# Tuning a minibinder against a Mammaliicoccus universal stress protein

The target is a universal stress protein from Mammaliicoccus, possibly one domain of it.

Target sequence: MFKRILLAYDLNLQIDVFIYELEKLTSMDKTKITLFHVISQKELEQSVRYKGIHLEVLIENKKKNLNTLVSILEKSGFECDLKIGRGDIIKEIIKESNNDTYDLIILGNKKANSEIKNILGSVTHKISKISTLPILIIKEK

Starting binder: DNFFLYNGFVVFPLSDDIIGQVPYSTKEAIKESKKTLRKYKKIAKKNGWSTKSIDASLKYLDELEKQ

All structures here are computed, and so is every verdict on whether binding rises, falls or holds steady; nothing was measured.

## Y6Q and K39F

Do Y6Q and K39F together make this a weaker binder?

Prediction: Not weaker; stronger, in fact.

In the binder's first strand, Y6 lies against target K117, L120 and G121 and hydrogen-bonds to the K117 backbone. Glutamine bonds to target H125 instead. In the binder's helix, K39 touches target F2, while phenylalanine also reaches M1, plausibly a better match for these greasy residues. Neither substitution can take the credit alone. The pair becomes the working design.

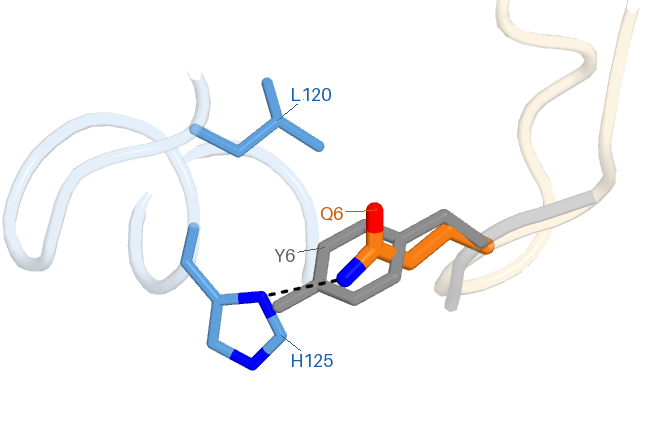
Y6Q near target L120 and H125, with the old binder overlaid on the new pose: old side chain gray, new one orange, target residues blue. Dashes in these pictures mark polar contacts in a single prediction; the text goes by what most predictions agree on, which may be fewer bonds.

## Q21M

Would you expect Q21M to loosen the binder's hold?

Prediction: No, it tightens it.

Binder position 21, in the third strand, pairs backbone to backbone with target I135. Methionine keeps that pairing and the contact with I135, and trades glutamine's hydrogen bond to S128 for contact with L120 and T124. Binder N7 picks up S128. A nonpolar side chain probably suits this largely hydrophobic spot, and Q21M joins the working design.

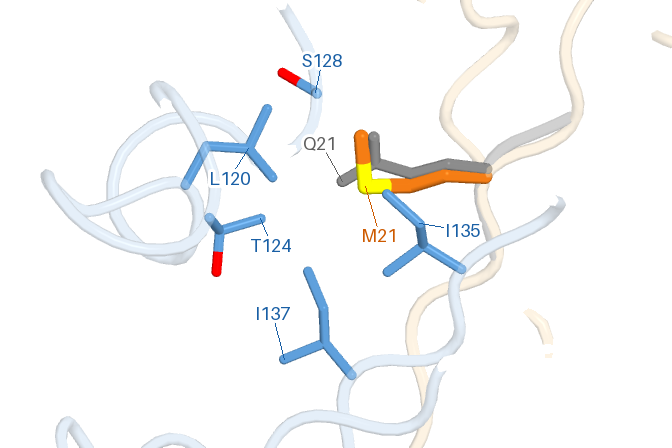
Q21M among target L120, T124, S128 and I135.

## I43M

Which way does I43M shift affinity?

Prediction: Neither way; affinity is likely unchanged.

Both side chains reach from the binder's helix to target L25, so a flexible hydrophobe seems to serve as well as a branched one. The working design keeps I43.

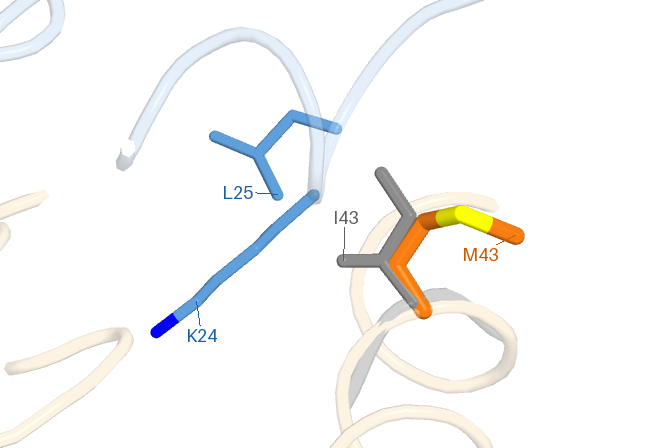
I43M beside target K24 and L25.

## F12D

Does F12D improve binding?

Prediction: No, it makes binding much worse.

F12, in the binder's second strand, only grazes target I116, yet aspartate leaves the complex without a reliable pose. So slight a contact doesn't explain the loss. The ring may support the binder's own fold, which a small, charged strand residue could upset. F12 stays.

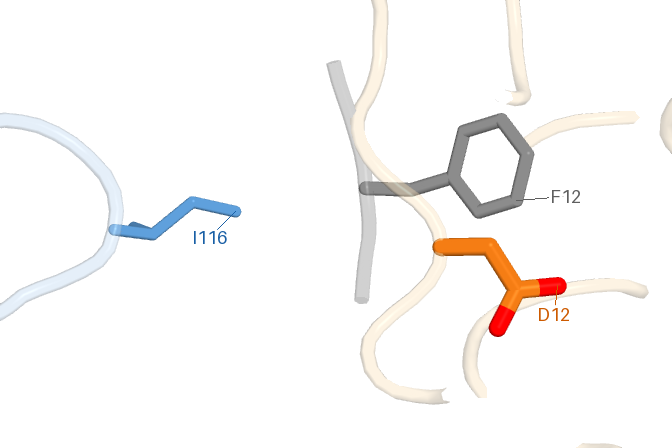
F12D near target I116, with the variant overlaid on the earlier pose.

## M21V

We need a binder at least as good as the working design. Does M21V clear that bar?

Prediction: Yes, it roughly matches it.

Valine retains the backbone pairing and side-chain contact with target I135 but no longer reaches L120 or T124. This suggests that nonpolar character matters more here than length. With no clear gain, M21 stays.

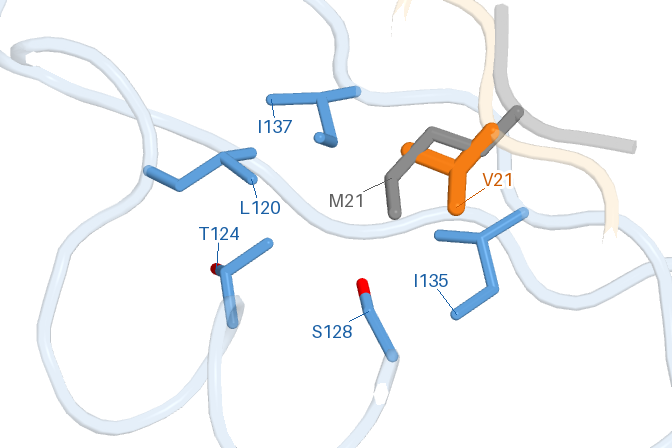
M21V among target L120, T124 and I135.

## I18L

Weaker or stronger: the binder with I18L?

Prediction: Neither.

In the binder's third strand, I18 rests against target E21, L25 and L136. Leucine keeps E21 and L136 and exchanges L25 for I138, apparently an even trade of hydrophobic neighbors. I18 is retained.

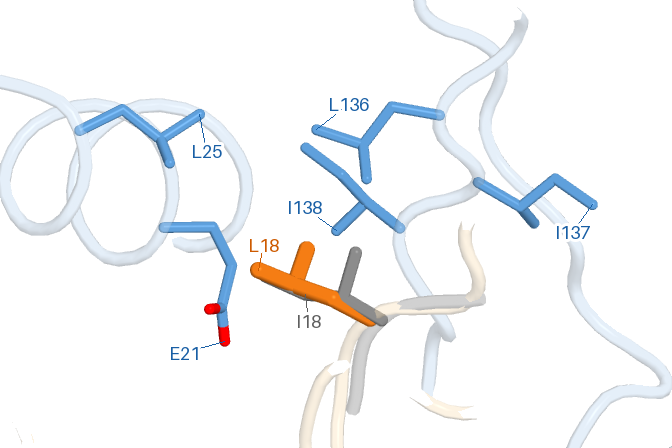
I18L with target E21, L25, L136 and I138.

## D17R and Y40F

Might D17R with Y40F weaken binding?

Prediction: Not weaker, just equivalent.

Binder loop residue D17 forms a salt bridge with target K141 but sits near the like-charged E21. Arginine removes both the attraction and the repulsion, keeps the backbone pairing with K139, and bonds to the E140 backbone. On the helix, F40 touches target F2 and L136 just as Y40 does. Neither substitution is kept.

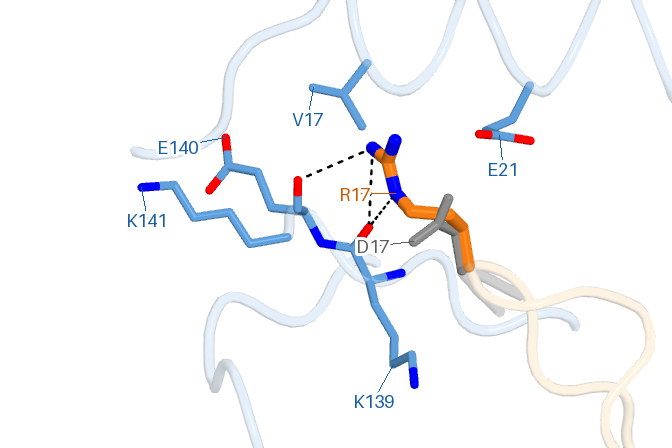
D17R near target E21, K139, E140 and K141.

## N7H

Should N7H loosen the binder's grip?

Prediction: No, the grip is about the same.

From a binder loop, N7 hydrogen-bonds to target S128 and to both the side chain and backbone of H125. Histidine keeps the H125 side-chain bond and lies against H125 and K129, perhaps making up in ring contact what it loses in bonding. N7 remains.

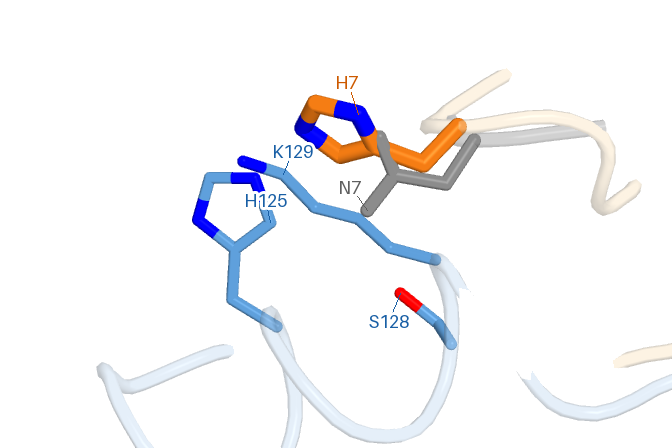
N7H beside target H125, S128 and K129.

## N47L

In which direction does N47L move affinity?

Prediction: Neither; it likely stays level.

Asparagine and leucine both lean from the binder's helix onto target K24. Lysine's hydrocarbon stem can accommodate a nonpolar neighbor, but leucine finds no new partner. The working design keeps N47.

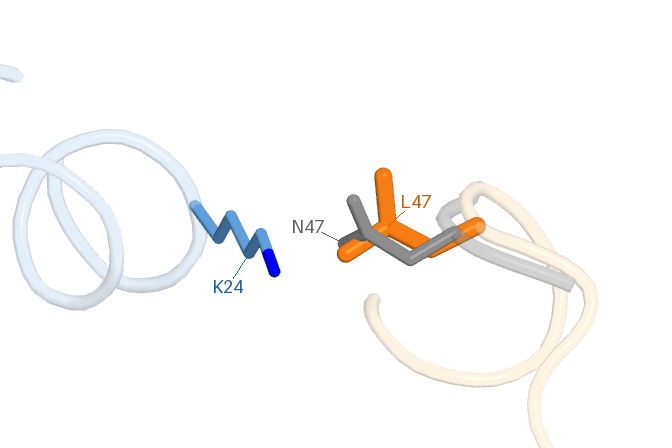
N47L against target K24.

## D17Q

Is binding better with D17Q?

Prediction: No, it's roughly neutral.

Glutamine in this binder loop loses the salt bridge to target K141 and relieves the repulsion from E21, effects that may cancel. The backbone pairing with K139 survives, as it does with arginine. D17 stays.

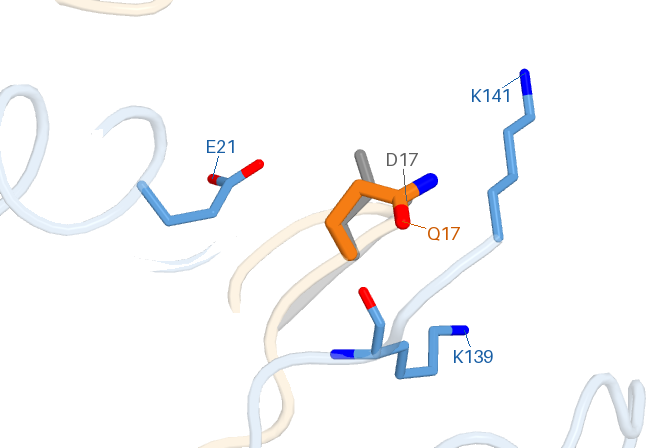
D17Q near target E21, K139 and K141.

## F4Y and D16T

Does the variant with F4Y and D16T at least equal the working design?

Prediction: Yes, it's about even.

F4, in the binder's first strand, covers target I116, K117 and L120. Tyrosine gains a hydrogen bond to the I116 backbone but lets go of L120. Loop position 16 bonds to target K139 through its backbone, which threonine can do as well as aspartate. The pair is not carried forward.

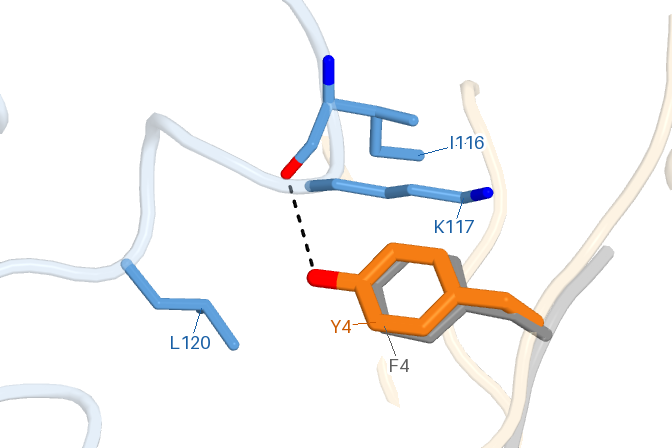
F4Y with target I116, K117 and L120.

## P23T and I43G

Weaker or stronger with P23T and I43G?

Prediction: Far weaker.

In the working design, third-strand P23 nestles against target T132, L133 and P134, while helical I43 meets L25. The variant has no dependable binding pose. Threonine gives up proline's rigid ring, and glycine removes a hydrophobic side chain and tends to destabilize helices. Either or both could be responsible, and both are dropped.

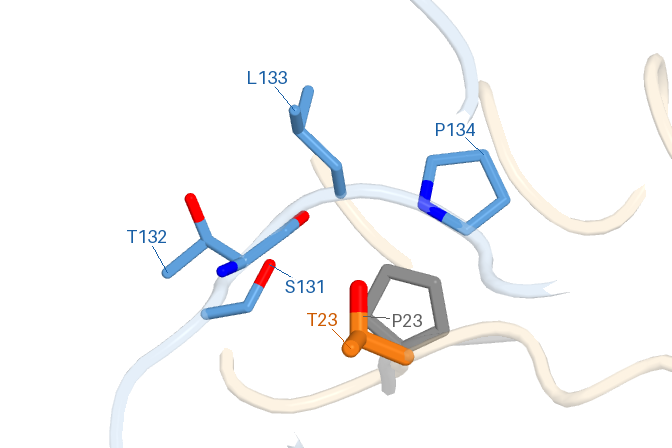
P23T near target T132, L133 and P134, with the variant overlaid on the earlier pose.

## F39L

Could F39L make the binder weaker?

Prediction: No, it comes out equivalent.

Leucine on the binder's helix contacts target M1 and F2 as phenylalanine does, so an aromatic ring appears optional. Binder N7 loses some hydrogen bonding elsewhere, with no clear net cost. F39 stays.

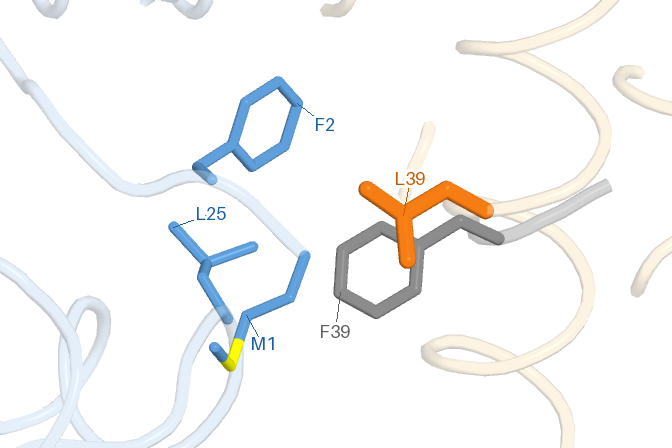
F39L beside target M1 and F2.

## F9Y

Would F9Y slacken the hold on the target?

Prediction: No, the hold is essentially unchanged.

In the binder's second strand, F9 touches target S128, S131 and I135. Tyrosine keeps S128 and I135, reaches L133, and hydrogen-bonds to the backbones of S131 and L133. Those bonds may only repay the cost of taking the polar groups out of water. F9 is retained.

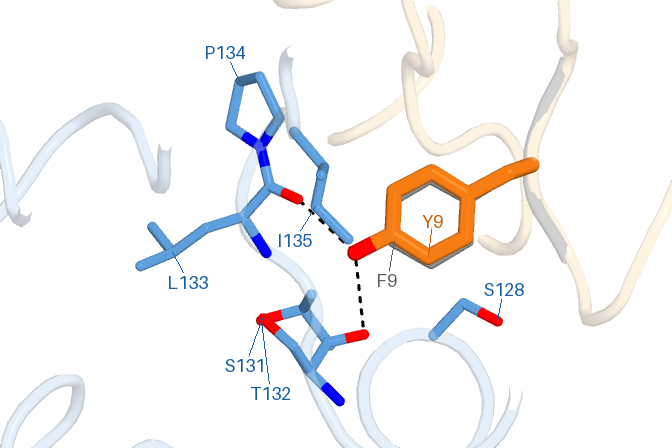
F9Y among target S128, S131, L133 and I135.

## D17R and T36V

Does affinity go up or down with D17R and T36V?

Prediction: Neither; it probably holds steady.

Arginine in the binder's loop again keeps the pairing with target K139, and now lies along K141 without a salt bridge. On the helix, T36 scarcely reaches target F2, whereas valine contacts both M1 and F2. The added nonpolar contact brings the pair no clear advantage, so neither substitution is adopted.

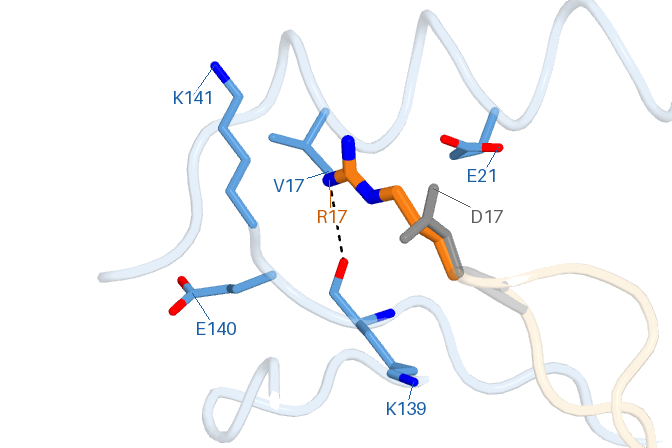
D17R with target E21, K139 and K141.

## F39W

Does F39W strengthen binding?

Prediction: No, it makes little difference.

Tryptophan at this binder helix position meets the same target residues, M1 and F2. With leucine, phenylalanine and tryptophan all comparable, the site seems to accept hydrophobes of quite different sizes. F39 remains.

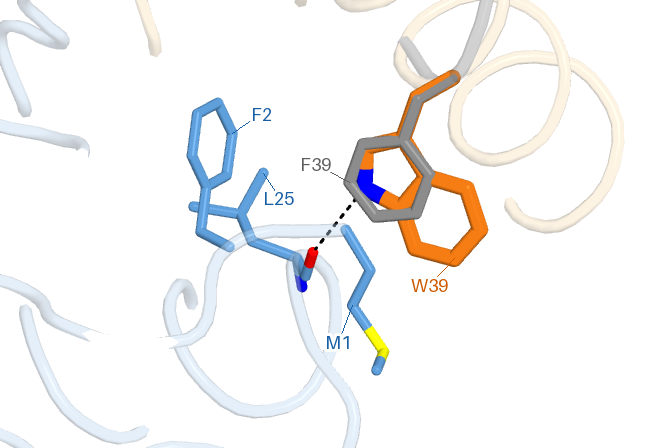
F39W beside target M1 and F2.

## W49Y

Is the W49Y variant at least as good as the working design?

Prediction: Yes, it's on a par.

Binder loop residue W49 rests on target K24, while tyrosine hydrogen-bonds to it. Lysine offers both a greasy stem and a polar tip, which may be why either serves. W49 stays.

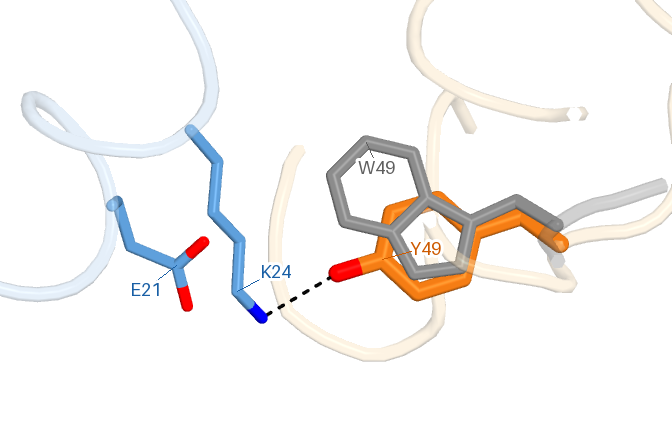
W49Y near target E21 and K24.

## Y40R

Stronger or weaker with Y40R?

Prediction: Much weaker.

Y40 extends from the binder's helix onto target F2 and L136. With arginine, no credible pose emerges. The likely reason is that a charge is costly to bury against this hydrophobic patch, where both tyrosine and phenylalanine fit. Y40 is kept.

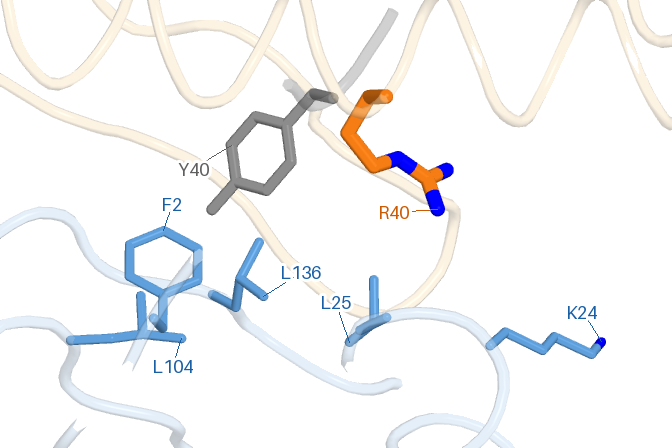
Y40R near target F2, L104 and L136, with the variant overlaid on the earlier pose.

## F9I and Y40F

Do F9I and Y40F leave us with a weaker binder?

Prediction: No, a comparable one.

In the binder's second strand, isoleucine gives up F9's contacts with target S131 and I135 and only brushes S128. On the helix, F40 preserves Y40's contacts with F2 and L136. New contacts, from binder L14 to target L136 and binder T36 to target P134, may offset the losses. The working design is unchanged.

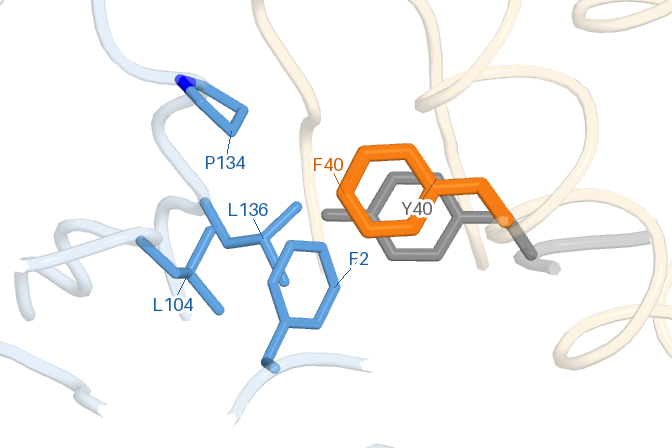
Y40F with target F2, L104, P134 and L136.

## What this target wants from a binder

The best design carries Y6Q, K39F and Q21M. It has a confidently modelled interface and is predicted to bind far better than the starting binder.

Final sequence: DNFFLQNGFVVFPLSDDIIGMVPYSTKEAIKESKKTLRFYKKIAKKNGWSTKSIDASLKYLDELEKQ

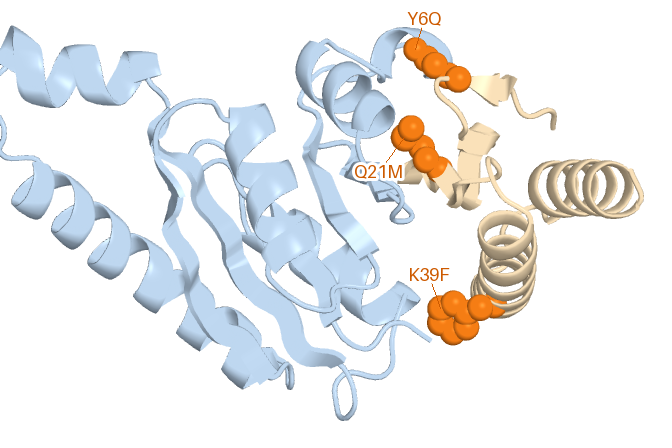
The final complex, with the target pale blue, the binder pale orange and side chains that differ from the start as orange spheres.

The predictions favor a binder that pairs its backbone with the target's strand, joining binder D17, I19 and M21 to target K139, I137 and I135. Nonpolar side chains flank that pairing. Binder position 21 favors methionine or valine over glutamine, and position 18 accepts isoleucine or leucine. Binder F4, V11 and I19 cover the target surface around I116, while polar Q6 and N7 engage target H125, with N7 also bonding to S128.

Along the binder's helix, the predictions favor hydrophobes facing target M1, F2, L25 and L136: leucine or an aromatic at 39, tyrosine or phenylalanine at 40, and isoleucine or methionine at 43. Binder positions 9, 17, 47 and 49 tolerate the alternatives tried, and extra hydrogen bonds or bulk do not by themselves raise predicted affinity.

The changes to avoid, according to these predictions, are aspartate at binder position 12, arginine at 40, and P23T combined with I43G. F12 is a reminder that a residue can matter even when it hardly meets the target.